The target is a Rieske (2Fe-2S) protein from Alphaproteobacteria, or possibly a single domain of one. Its binding site lies mostly on loops rich in proline, glycine and histidine, with a few strand residues alongside. The binder was an antibody Fv.

Target sequence: MSAAPAPGTVLGRLDALEDGKGKVMHGGPGGTFVVRSGDEAFAWRNLCPHAGMPLAMPDGRVLVHQGQNIVCPVHGASFDVRSGACTGGPAAGDELTAVPVDVVNGEIIVR

Starting design: VH: QITLKESGPTLVKPTQTLTLTCTFSGFSLDTYGVGLSWIRQPPGKALEWLALILYLSVKVNNPSLKSRLTVTKDTSKNQVVLTMTNMDPVDTATYYCARIDGEEGSDYWGQGTLVTVSS VL: DIQMTQSPSSLSTSVGDRVTITCRASQGINNQVAWYQQKPGKAPKLLIYEASKLHSGVASRFSGSGSGTDFTFTISSLQPEDVATYFCQQRGFIPFTFGQGTKLEIK

Here is the predicted structure of the unmutated complex.
Amino acid sequence: MSAAPAPGTVLGRLDALEDGKGKVMHGGPGGTFVVRSGDEAFAWRNLCPHAGMPLAMPDGRVLVHQGQNIVCPVHGASFDVRSGACTGGPAAGDELTAVPVDVVNGEIIVR
Amino acid sequence: QITLKESGPTLVKPTQTLTLTCTFSGFSLDTYGVGLSWIRQPPGKALEWLALILYLSVKVNNPSLKSRLTVTKDTSKNQVVLTMTNMDPVDTATYYCARIDGEEGSDYWGQGTLVTVSS
Amino acid sequence: DIQMTQSPSSLSTSVGDRVTITCRASQGINNQVAWYQQKPGKAPKLLIYEASKLHSGVASRFSGSGSGTDFTFTISSLQPEDVATYFCQQRGFIPFTFGQGTKLEIK
């Protein structure tokens, strides 16, 4: 798994994401993904805590149900977009690893 | 008791669209962490994963077949439907549906249905 | 796509013998390997998941081990009913890929 992005790293622009959607935006398959919620962005390490494998699709998409649940397509674990806490499936009691970000002038920046 | 059964045509012509139905019982696709996958096996060859559908209606196709595959579900009938366009003789295979359990993977399989693609 | 290279492709041995089949993944997949048994004309049957865990109802003579890229499936004492083709599958990365199989026969 690649290193977490350093503070100040620009992951990309918010308008590169549709509202309620997510994709990998830094560091490739072992990197960091971002989910957009309105004018906010939530970034997480691309690592499913159930099996320690990437949860994004091969093309970098991150599956999000109704803007609220990130769903790992490998084993069916789901996670809250805002908190990263498991909401269902085999990762009960686990959570995604956060990459805290701010949206500044339309850019998603690591804190 | 978990059961799955594939149904549909056993012979299709090249270029036609294949539609297969998986009818299942003993589980729900609304259960967290549960899903259903389609897998095929050409005669005498390795298994090939085609697609899955998970709870919350998340759908994933094998990238090598992405544009040819559509998976839909009808929860009221306990059915999942696979549609595969532009069939070719190389697509001749036994097609299986299988339950996905998040921990164990493909833990219960249907008996399979042989689909032959021939002029 | 991750390639699963299975060895040997076929094996003929005697009732009571220890059988060992290996799979190598083309990249690290942690413990995300399953092993299946498939008899002629039948669907695969799950035996082992997460490299070493026995699926419910599977006889204790079956076992698995390994992590990362190298995985081993073992039958501690071969029985007549174990004649089948055995497949590994990686479940760490989409698409979920299978090994080519090992055909197991009795001498």
């Amino acid at each position: 798994m690649s290193a977490a992005p350093a503070p100040g790293t620009v992951l990309g622009r918010l308008d590169a994401l549709e509202d309620g959607k997510g994709k990998v935006m830094h560091g490739g398959p072992g990197g960091t993904f971002v989910v957009r919620s309105g004018d906010e962005a939530f970034a997480w390490r691309n690592l499913c805590p159930h099996a320690g494998m990437p949860l994004a699709m091969p093309d970098g998409r991150v599956l999000v149900h109704q803007g609220q649940n990130i769903v790992c397509p490998v084993h069916g674990a789901s996670f809250d977009v805002r908190s990263g806490a498991c909401t269902g499936g085999p990762a009960a009691g686990d959570e995604l690893t956060a990459v805290p970000v701010d949206v500044v002038n339309g850019e998603i920046i690591v804190r | 008791q978990i059961t799955l059964k594939e149904s549909g045509p056993t012979l299709v012509k090249p270029t036609q669209t294949l539609t297969l139905t998986c009818t299942f019982s003993g589980f729900s696709l609304d259960t967290y962490g549960v899903g259903l996958s389609w897998i095929r096996q050409p005669p005498g060859k390795a298994l090939e994963w085609l697609a899955l559908i998970l709870y919350l209606s998340v759908k994933v196709n094998n990238p090598s077949l992405k544009s040819r595959l559509t998976v839909t579900k009808d929860t009221s009938k306990n059915q999942v439907v696979l549609t595969m366009t532009n069939m070719d003789p190389v697509d001749t295979a036994t097609y299986y549906c299988a339950r996905i359990d998040g921990e164990e993977g493909s833990d219960y399989w249907g008996q399979g249905t042989l689909v032959t693609v021939s002029s | 796509d991750i390639q699963m290279t299975q060895s040997p492709s076929s094996l003929s041995t005697s009732v009571g013998d220890r059988v060992t089949i290996t799979c190598r993944a083309s990249q690290g997949i942690n413990n995300q390997v399953a092993w299946y048994q498939q008899k002629p004309g039948k669907a695969p049957k799950l035996l082992i998941y997460e490299a070493s865990k026995l699926h419910s109802g599977v006889a204790s003579r079956f076992s698995g081990s390994g992590s990362g890229t190298d995985f081993t499936f073992t039958i501690s004492s071969l029985q007549p009913e174990d004649v089948a083709t055995y497949f590994c599958q990686q479940r760490g990365f989409i698409p979920f890929t299978f090994g080519q199989g090992t055909k197991l026969e009795i001498k």

Binder residues carry H: for the heavy chain or L: for the light chain, and target residues have no prefix. Numbering runs sequentially along each chain rather than following an antibody scheme. Each mutant was compared with the template, meaning the best design up to that point. All structures and binding effects here were predicted by a model, and none was measured in an experiment.

## Mutant 1: H:V60L

H:Val60, in CDR-H2, rested against the target's Met57. Replacing it with leucine gave a mutant that was inferior by the score. The model could not place this complex with confidence, so any explanation is tentative, but the position may suit the compact shape of valine in particular.

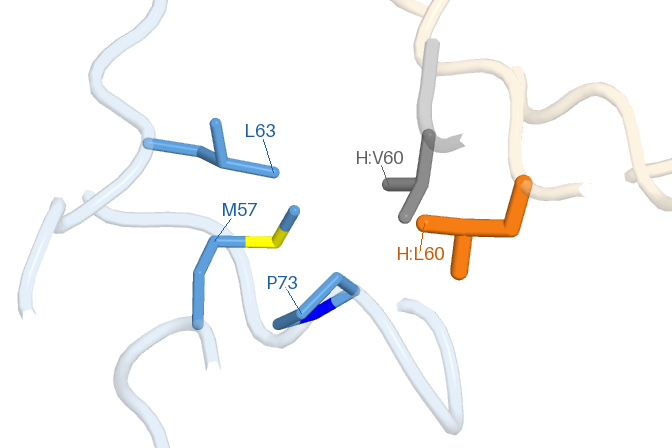
H:V60L near Met57, Leu63 and Pro73, with the old side chain in gray, the new one in orange and target residues in blue. Here and below, any dashes link polar atoms that lie close in one sampled model; a bond that most other predictions lack is treated as absent in the text.

## Mutant 2: L:Q32Y

In CDR-L1, tyrosine replaced L:Gln32, which lay against Ala51 and Met53 and hydrogen-bonded to His75. By the score, the result was inferior, and glutamine stayed. No reliable pose emerged. A rigid aromatic ring may have been unable to reproduce the hydrogen bond made by the slimmer, more flexible glutamine.

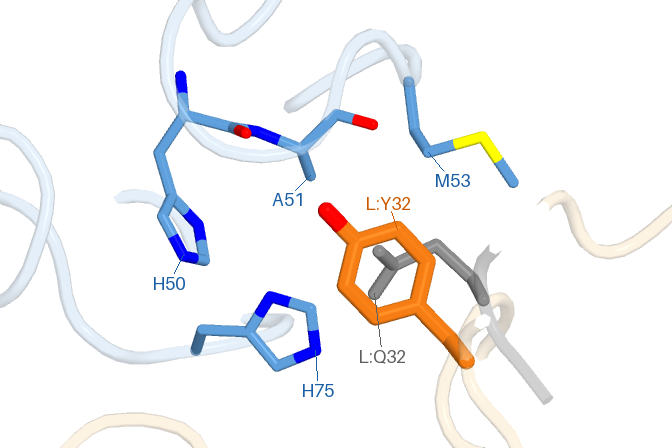
L:Q32Y with the target's His50, Ala51, Met53 and His75.

## Mutant 3: L:G92W

L:Gly92, in CDR-L3, only grazed Met53 and Val74. Tryptophan here proved superior by the score, and this mutant became the template.

The indole lay across Gly52, Met53 and Pro54, probably covering surface that glycine had left open. Its neighbors changed too: L:Arg91 gained a hydrogen bond to His75, L:Ile94 reached Met57, and L:Phe93 traded Met53 for Pro58. L:Asn30 lost its contact with Met53 and its hydrogen bond to the Gly52 backbone.

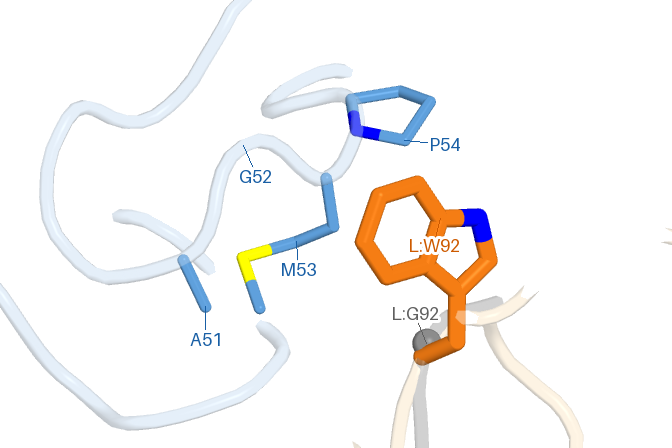
L:G92W beside the target loop from Ala51 to Pro54.

## Mutant 4: H:V60G

Glycine removed the side chain with which H:Val60 touched Met57. This mutant was inferior by the score and was set aside. Its pose was uncertain, but with both a larger and a smaller residue falling short, valine seemed to offer about the amount of nonpolar bulk this spot could use.

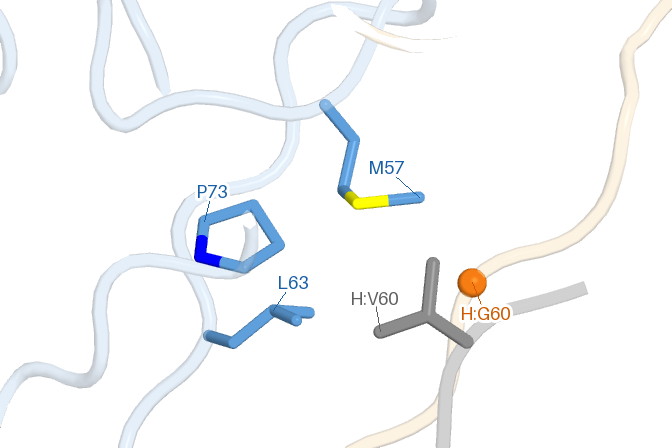
H:V60G with the target's Met57, Leu63 and Pro73.

## Mutant 5: H:L54E

H:Leu54, in CDR-H2, made glancing contact with Cys72, Pro73 and Gly76. Its replacement by glutamate was far inferior by the score, leaving the template unchanged. The model gave no dependable arrangement of the complex. Plausibly, a carboxylate paid heavily for shedding water beside a stretch of target with no lysine or arginine to pair with it.

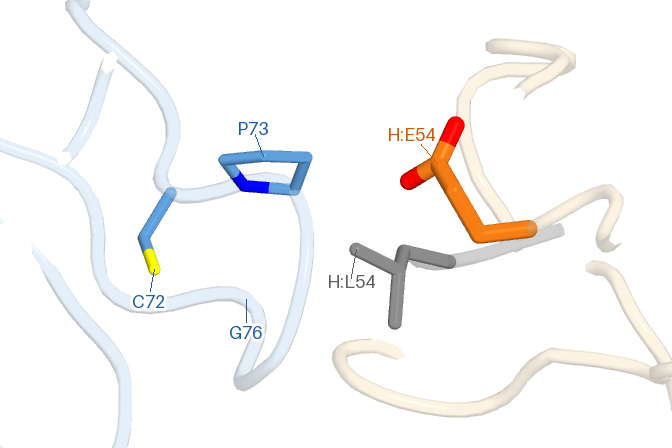
H:L54E near the target's Cys72, Pro73 and Gly76.

## Mutant 6: H:L54D

Aspartate took the place of the same H:Leu54, at the edge of Cys72, Pro73 and Gly76. The score rated this mutant far inferior as well, and again no trustworthy pose was found. Two acids of different length had fared alike, which pointed to their shared negative charge as the likely problem.

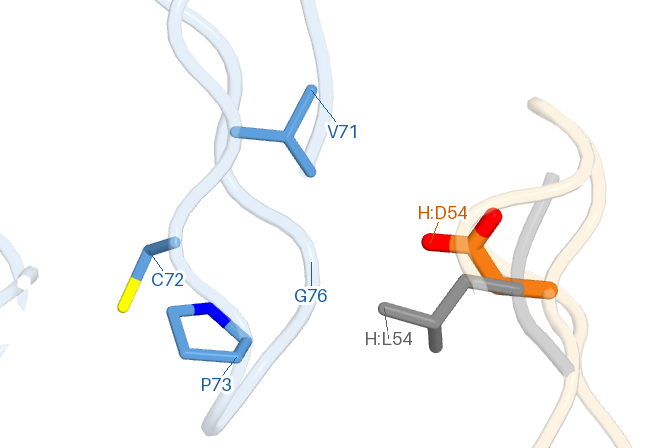
H:L54D laid onto the template's pose, with the target's Val71, Cys72, Pro73 and Gly76.

## Mutant 7: H:G102T

In CDR-H3, threonine replaced H:Gly102, which lightly brushed His50, His75 and Pro90. The mutant came out inferior by the score, so glycine was retained.

Threonine pressed against His75 and hydrogen-bonded to it through the binder's backbone. H:Tyr32 also gained contacts with Gly89 and Pro90, and H:Pro63 with Pro58. These additions did not explain the result. Perhaps the loop needed a backbone shape, or a close approach, that came more easily to glycine.

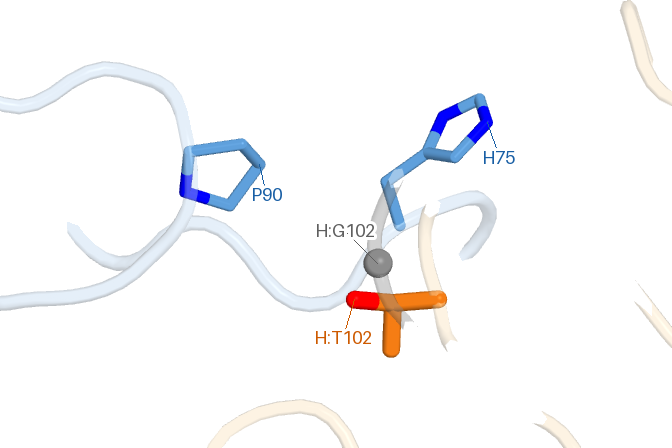
H:G102T with the target's His75 and Pro90.

## Mutant 8: H:L54W

H:Leu54, still only skimming Cys72, Pro73 and Gly76, was changed to tryptophan. By the score this was superior, and it joined L:G92W in the template.

The new side chain settled against Pro73, His75 and Gly76 and hydrogen-bonded to the Pro73 backbone. Indole offers a broad, uncharged face and an NH that can donate to a backbone carbonyl. Carboxylates offer neither, which could account for all three results at this position.

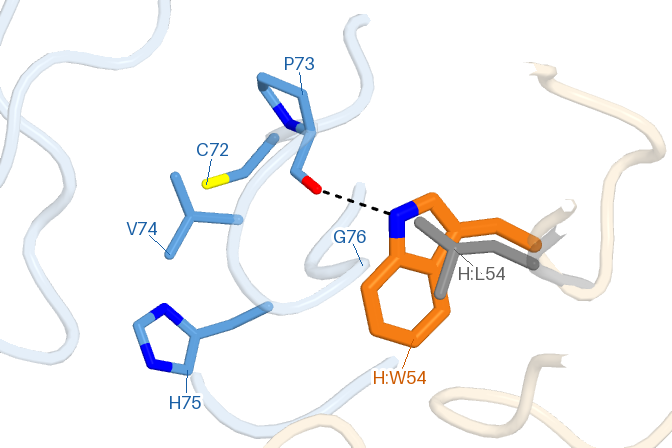
H:L54W beside the target segment from Cys72 to Gly76.

## Mutant 9: L:F96L

Leucine replaced L:Phe96, a CDR-L3 residue that leaned on Val74. The mutant was superior by the score and was carried forward.

Leucine itself scarcely reached Val74, but H:Trp54 now made contact with that residue. The smaller light-chain side chain may have left room for the target loop to sit more snugly against the heavy-chain tryptophan, so that loosening one contact helped another.

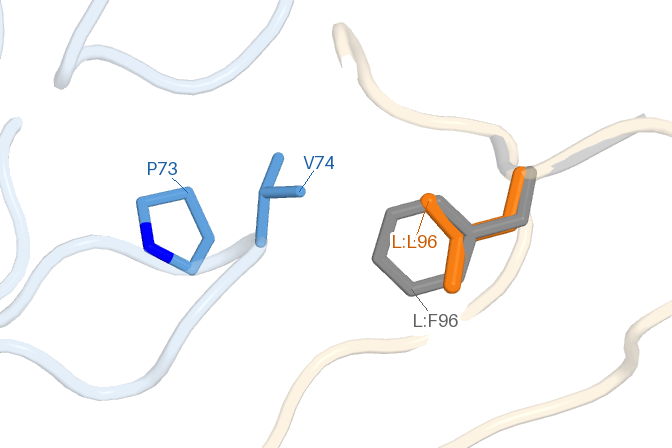
L:F96L with the target's Pro73 and Val74.

## Mutant 10: L:F93N

L:Phe93, in CDR-L3, lay against Pro54 and Pro58. With asparagine there, the score was about the same, and the template kept phenylalanine. Asparagine made only faint contact with Ala56, Pro58 and Val74, while L:Trp92 picked up Ala51. Either the phenyl ring had contributed little, or the neighboring gain offset its loss.

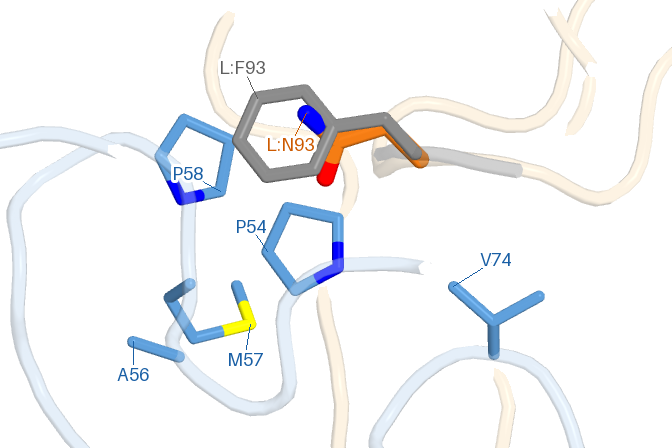
L:F93N among the target's Pro54, Ala56, Met57, Pro58 and Val74.

## Mutant 11: L:F93L

Leucine put a nonaromatic, hydrophobic side chain where L:Phe93 met Pro54 and Pro58. This mutant was roughly level with the template by the score and was not adopted. Leucine merely grazed Val74, and no new contacts appeared elsewhere, strengthening the inference that this residue's proline contacts were dispensable.

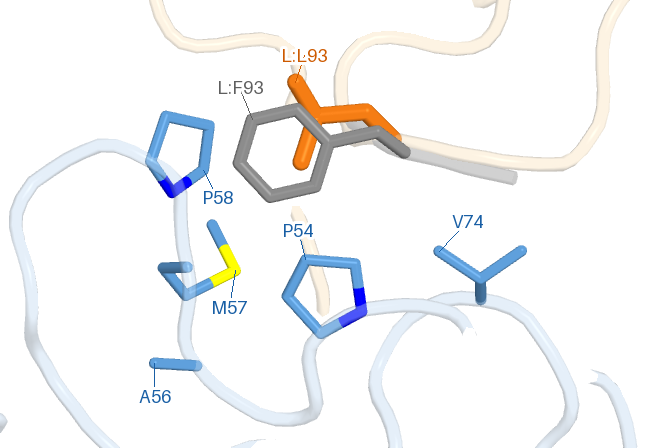
L:F93L with the target's Pro54, Ala56, Met57, Pro58 and Val74.

## Mutant 12: H:Y32S

In CDR-H1, serine replaced H:Tyr32, which had rested on Thr87 and Gly88. The score marked this mutant as superior, making it the new template.

Serine formed a hydrogen bond to the Gly89 backbone, and H:Tyr55 gained contact with Gly88. Glycine-rich loops leave their backbone accessible, so a small polar group probably suited this spot better than a bulky ring, especially with a neighbor taking over some of the packing.

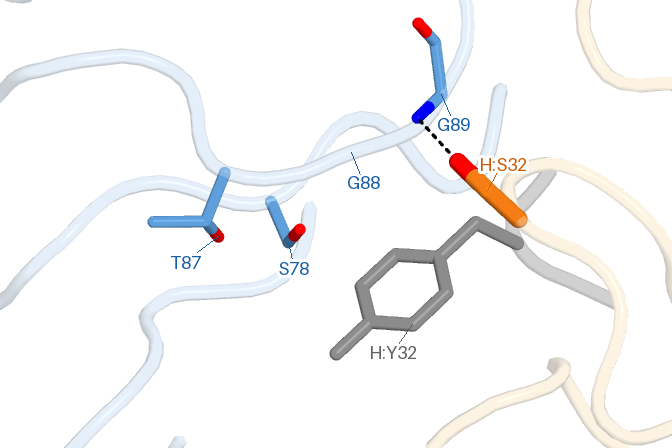
H:Y32S near the target's Ser78, Thr87, Gly88 and Gly89.

## Mutant 13: L:F93W

Tryptophan enlarged the ring that L:Phe93 presented to Pro54 and Pro58. The score was essentially unchanged, and so the template stood. The indole touched the same prolines, while H:Trp54 lost its packing against Pro73. With polar, aliphatic and aromatic residues all faring similarly, this position appeared tolerant.

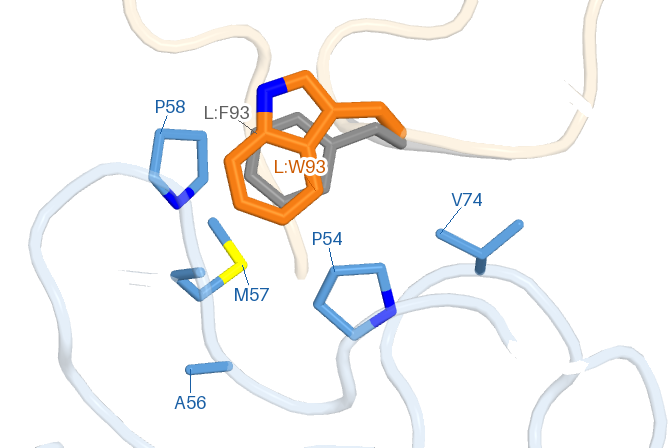
L:F93W alongside the target's Pro54, Ala56, Met57, Pro58 and Val74.

## Mutant 14: H:Y55R

H:Tyr55, in CDR-H2, sat against Gly76 and Gly88 and hydrogen-bonded to Ser78 and the Gly76 backbone. Arginine in its place was inferior by the score and was not kept.

The arginine contacted His65 instead, preserving none of those interactions. Elsewhere, H:Ser32 gained contact with Gly88 and L:Leu96 with Val74, while L:Gln32 stopped packing against His75. Losing tyrosine's combination of packing and hydrogen bonding was the likeliest cost.

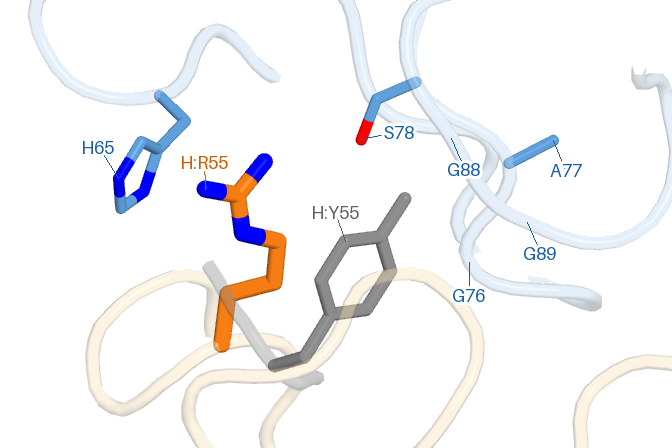
H:Y55R with the target's His65, Gly76, Ala77, Ser78, Gly88 and Gly89.

## Mutant 15: H:G102E

Glutamate replaced H:Gly102, which was just within reach of His50, His75 and Pro90. By the score, this mutant was far inferior, and glycine remained.

The glutamate lay against Gly89 and Pro90, but packing was lost between H:Leu56 and Asn69 and between L:Gln32 and His75. Taken with the threonine result, this suggested that a side chain here disturbed the fit, with negative charge perhaps adding a further penalty.

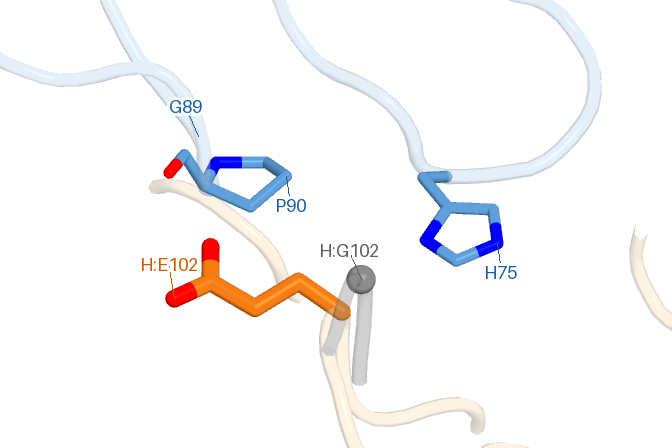
H:G102E near the target's His75, Gly89 and Pro90.

## What the predictions favored

The best design was mutant 12, carrying H:Y32S + H:L54W + L:G92W + L:F96L. It was far superior to the starting design by the score, and its interface was predicted with confidence.

Final design: VH: QITLKESGPTLVKPTQTLTLTCTFSGFSLDTSGVGLSWIRQPPGKALEWLALIWYLSVKVNNPSLKSRLTVTKDTSKNQVVLTMTNMDPVDTATYYCARIDGEEGSDYWGQGTLVTVSS VL: DIQMTQSPSSLSTSVGDRVTITCRASQGINNQVAWYQQKPGKAPKLLIYEASKLHSGVASRFSGSGSGTDFTFTISSLQPEDVATYFCQQRWFIPLTFGQGTKLEIK

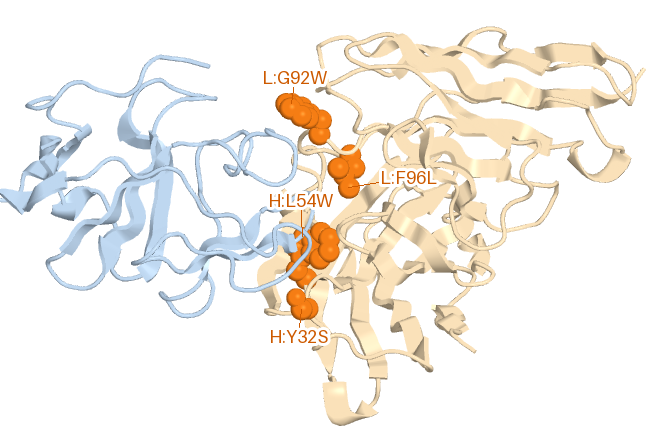
The whole final complex, with the target in pale blue, the binder in pale orange and side chains that differ from the start as orange spheres.

CDR-H2 and CDR-L3 carried much of the modelled interface. The predictions favored tryptophan at H:54, covering Pro73 through Gly76 and hydrogen-bonding to the backbone, and at L:92, covering Gly52 through Pro54. Nearby, moderate nonpolar side chains did best: valine at H:60 and leucine at L:96. H:Leu56, H:Val58 and L:Ile94 added packing, though they were never varied.

The favored polar contacts came from a small serine at H:32 for the Gly89 backbone, tyrosine at H:55 for Gly76 and Ser78, and glutamine at L:32 for His75. L:Asn30 and L:Arg91, also unvaried, supplied further hydrogen bonds. Glycine was preferred at H:102, whereas L:93 accepted every residue tried.

For predicted binding, the main things to avoid were acidic side chains at H:54 and H:102. Smaller penalties followed threonine at H:102, resizing H:Val60, and exchanging the hydrogen-bonding H:Tyr55 or L:Gln32 for arginine or tyrosine, respectively.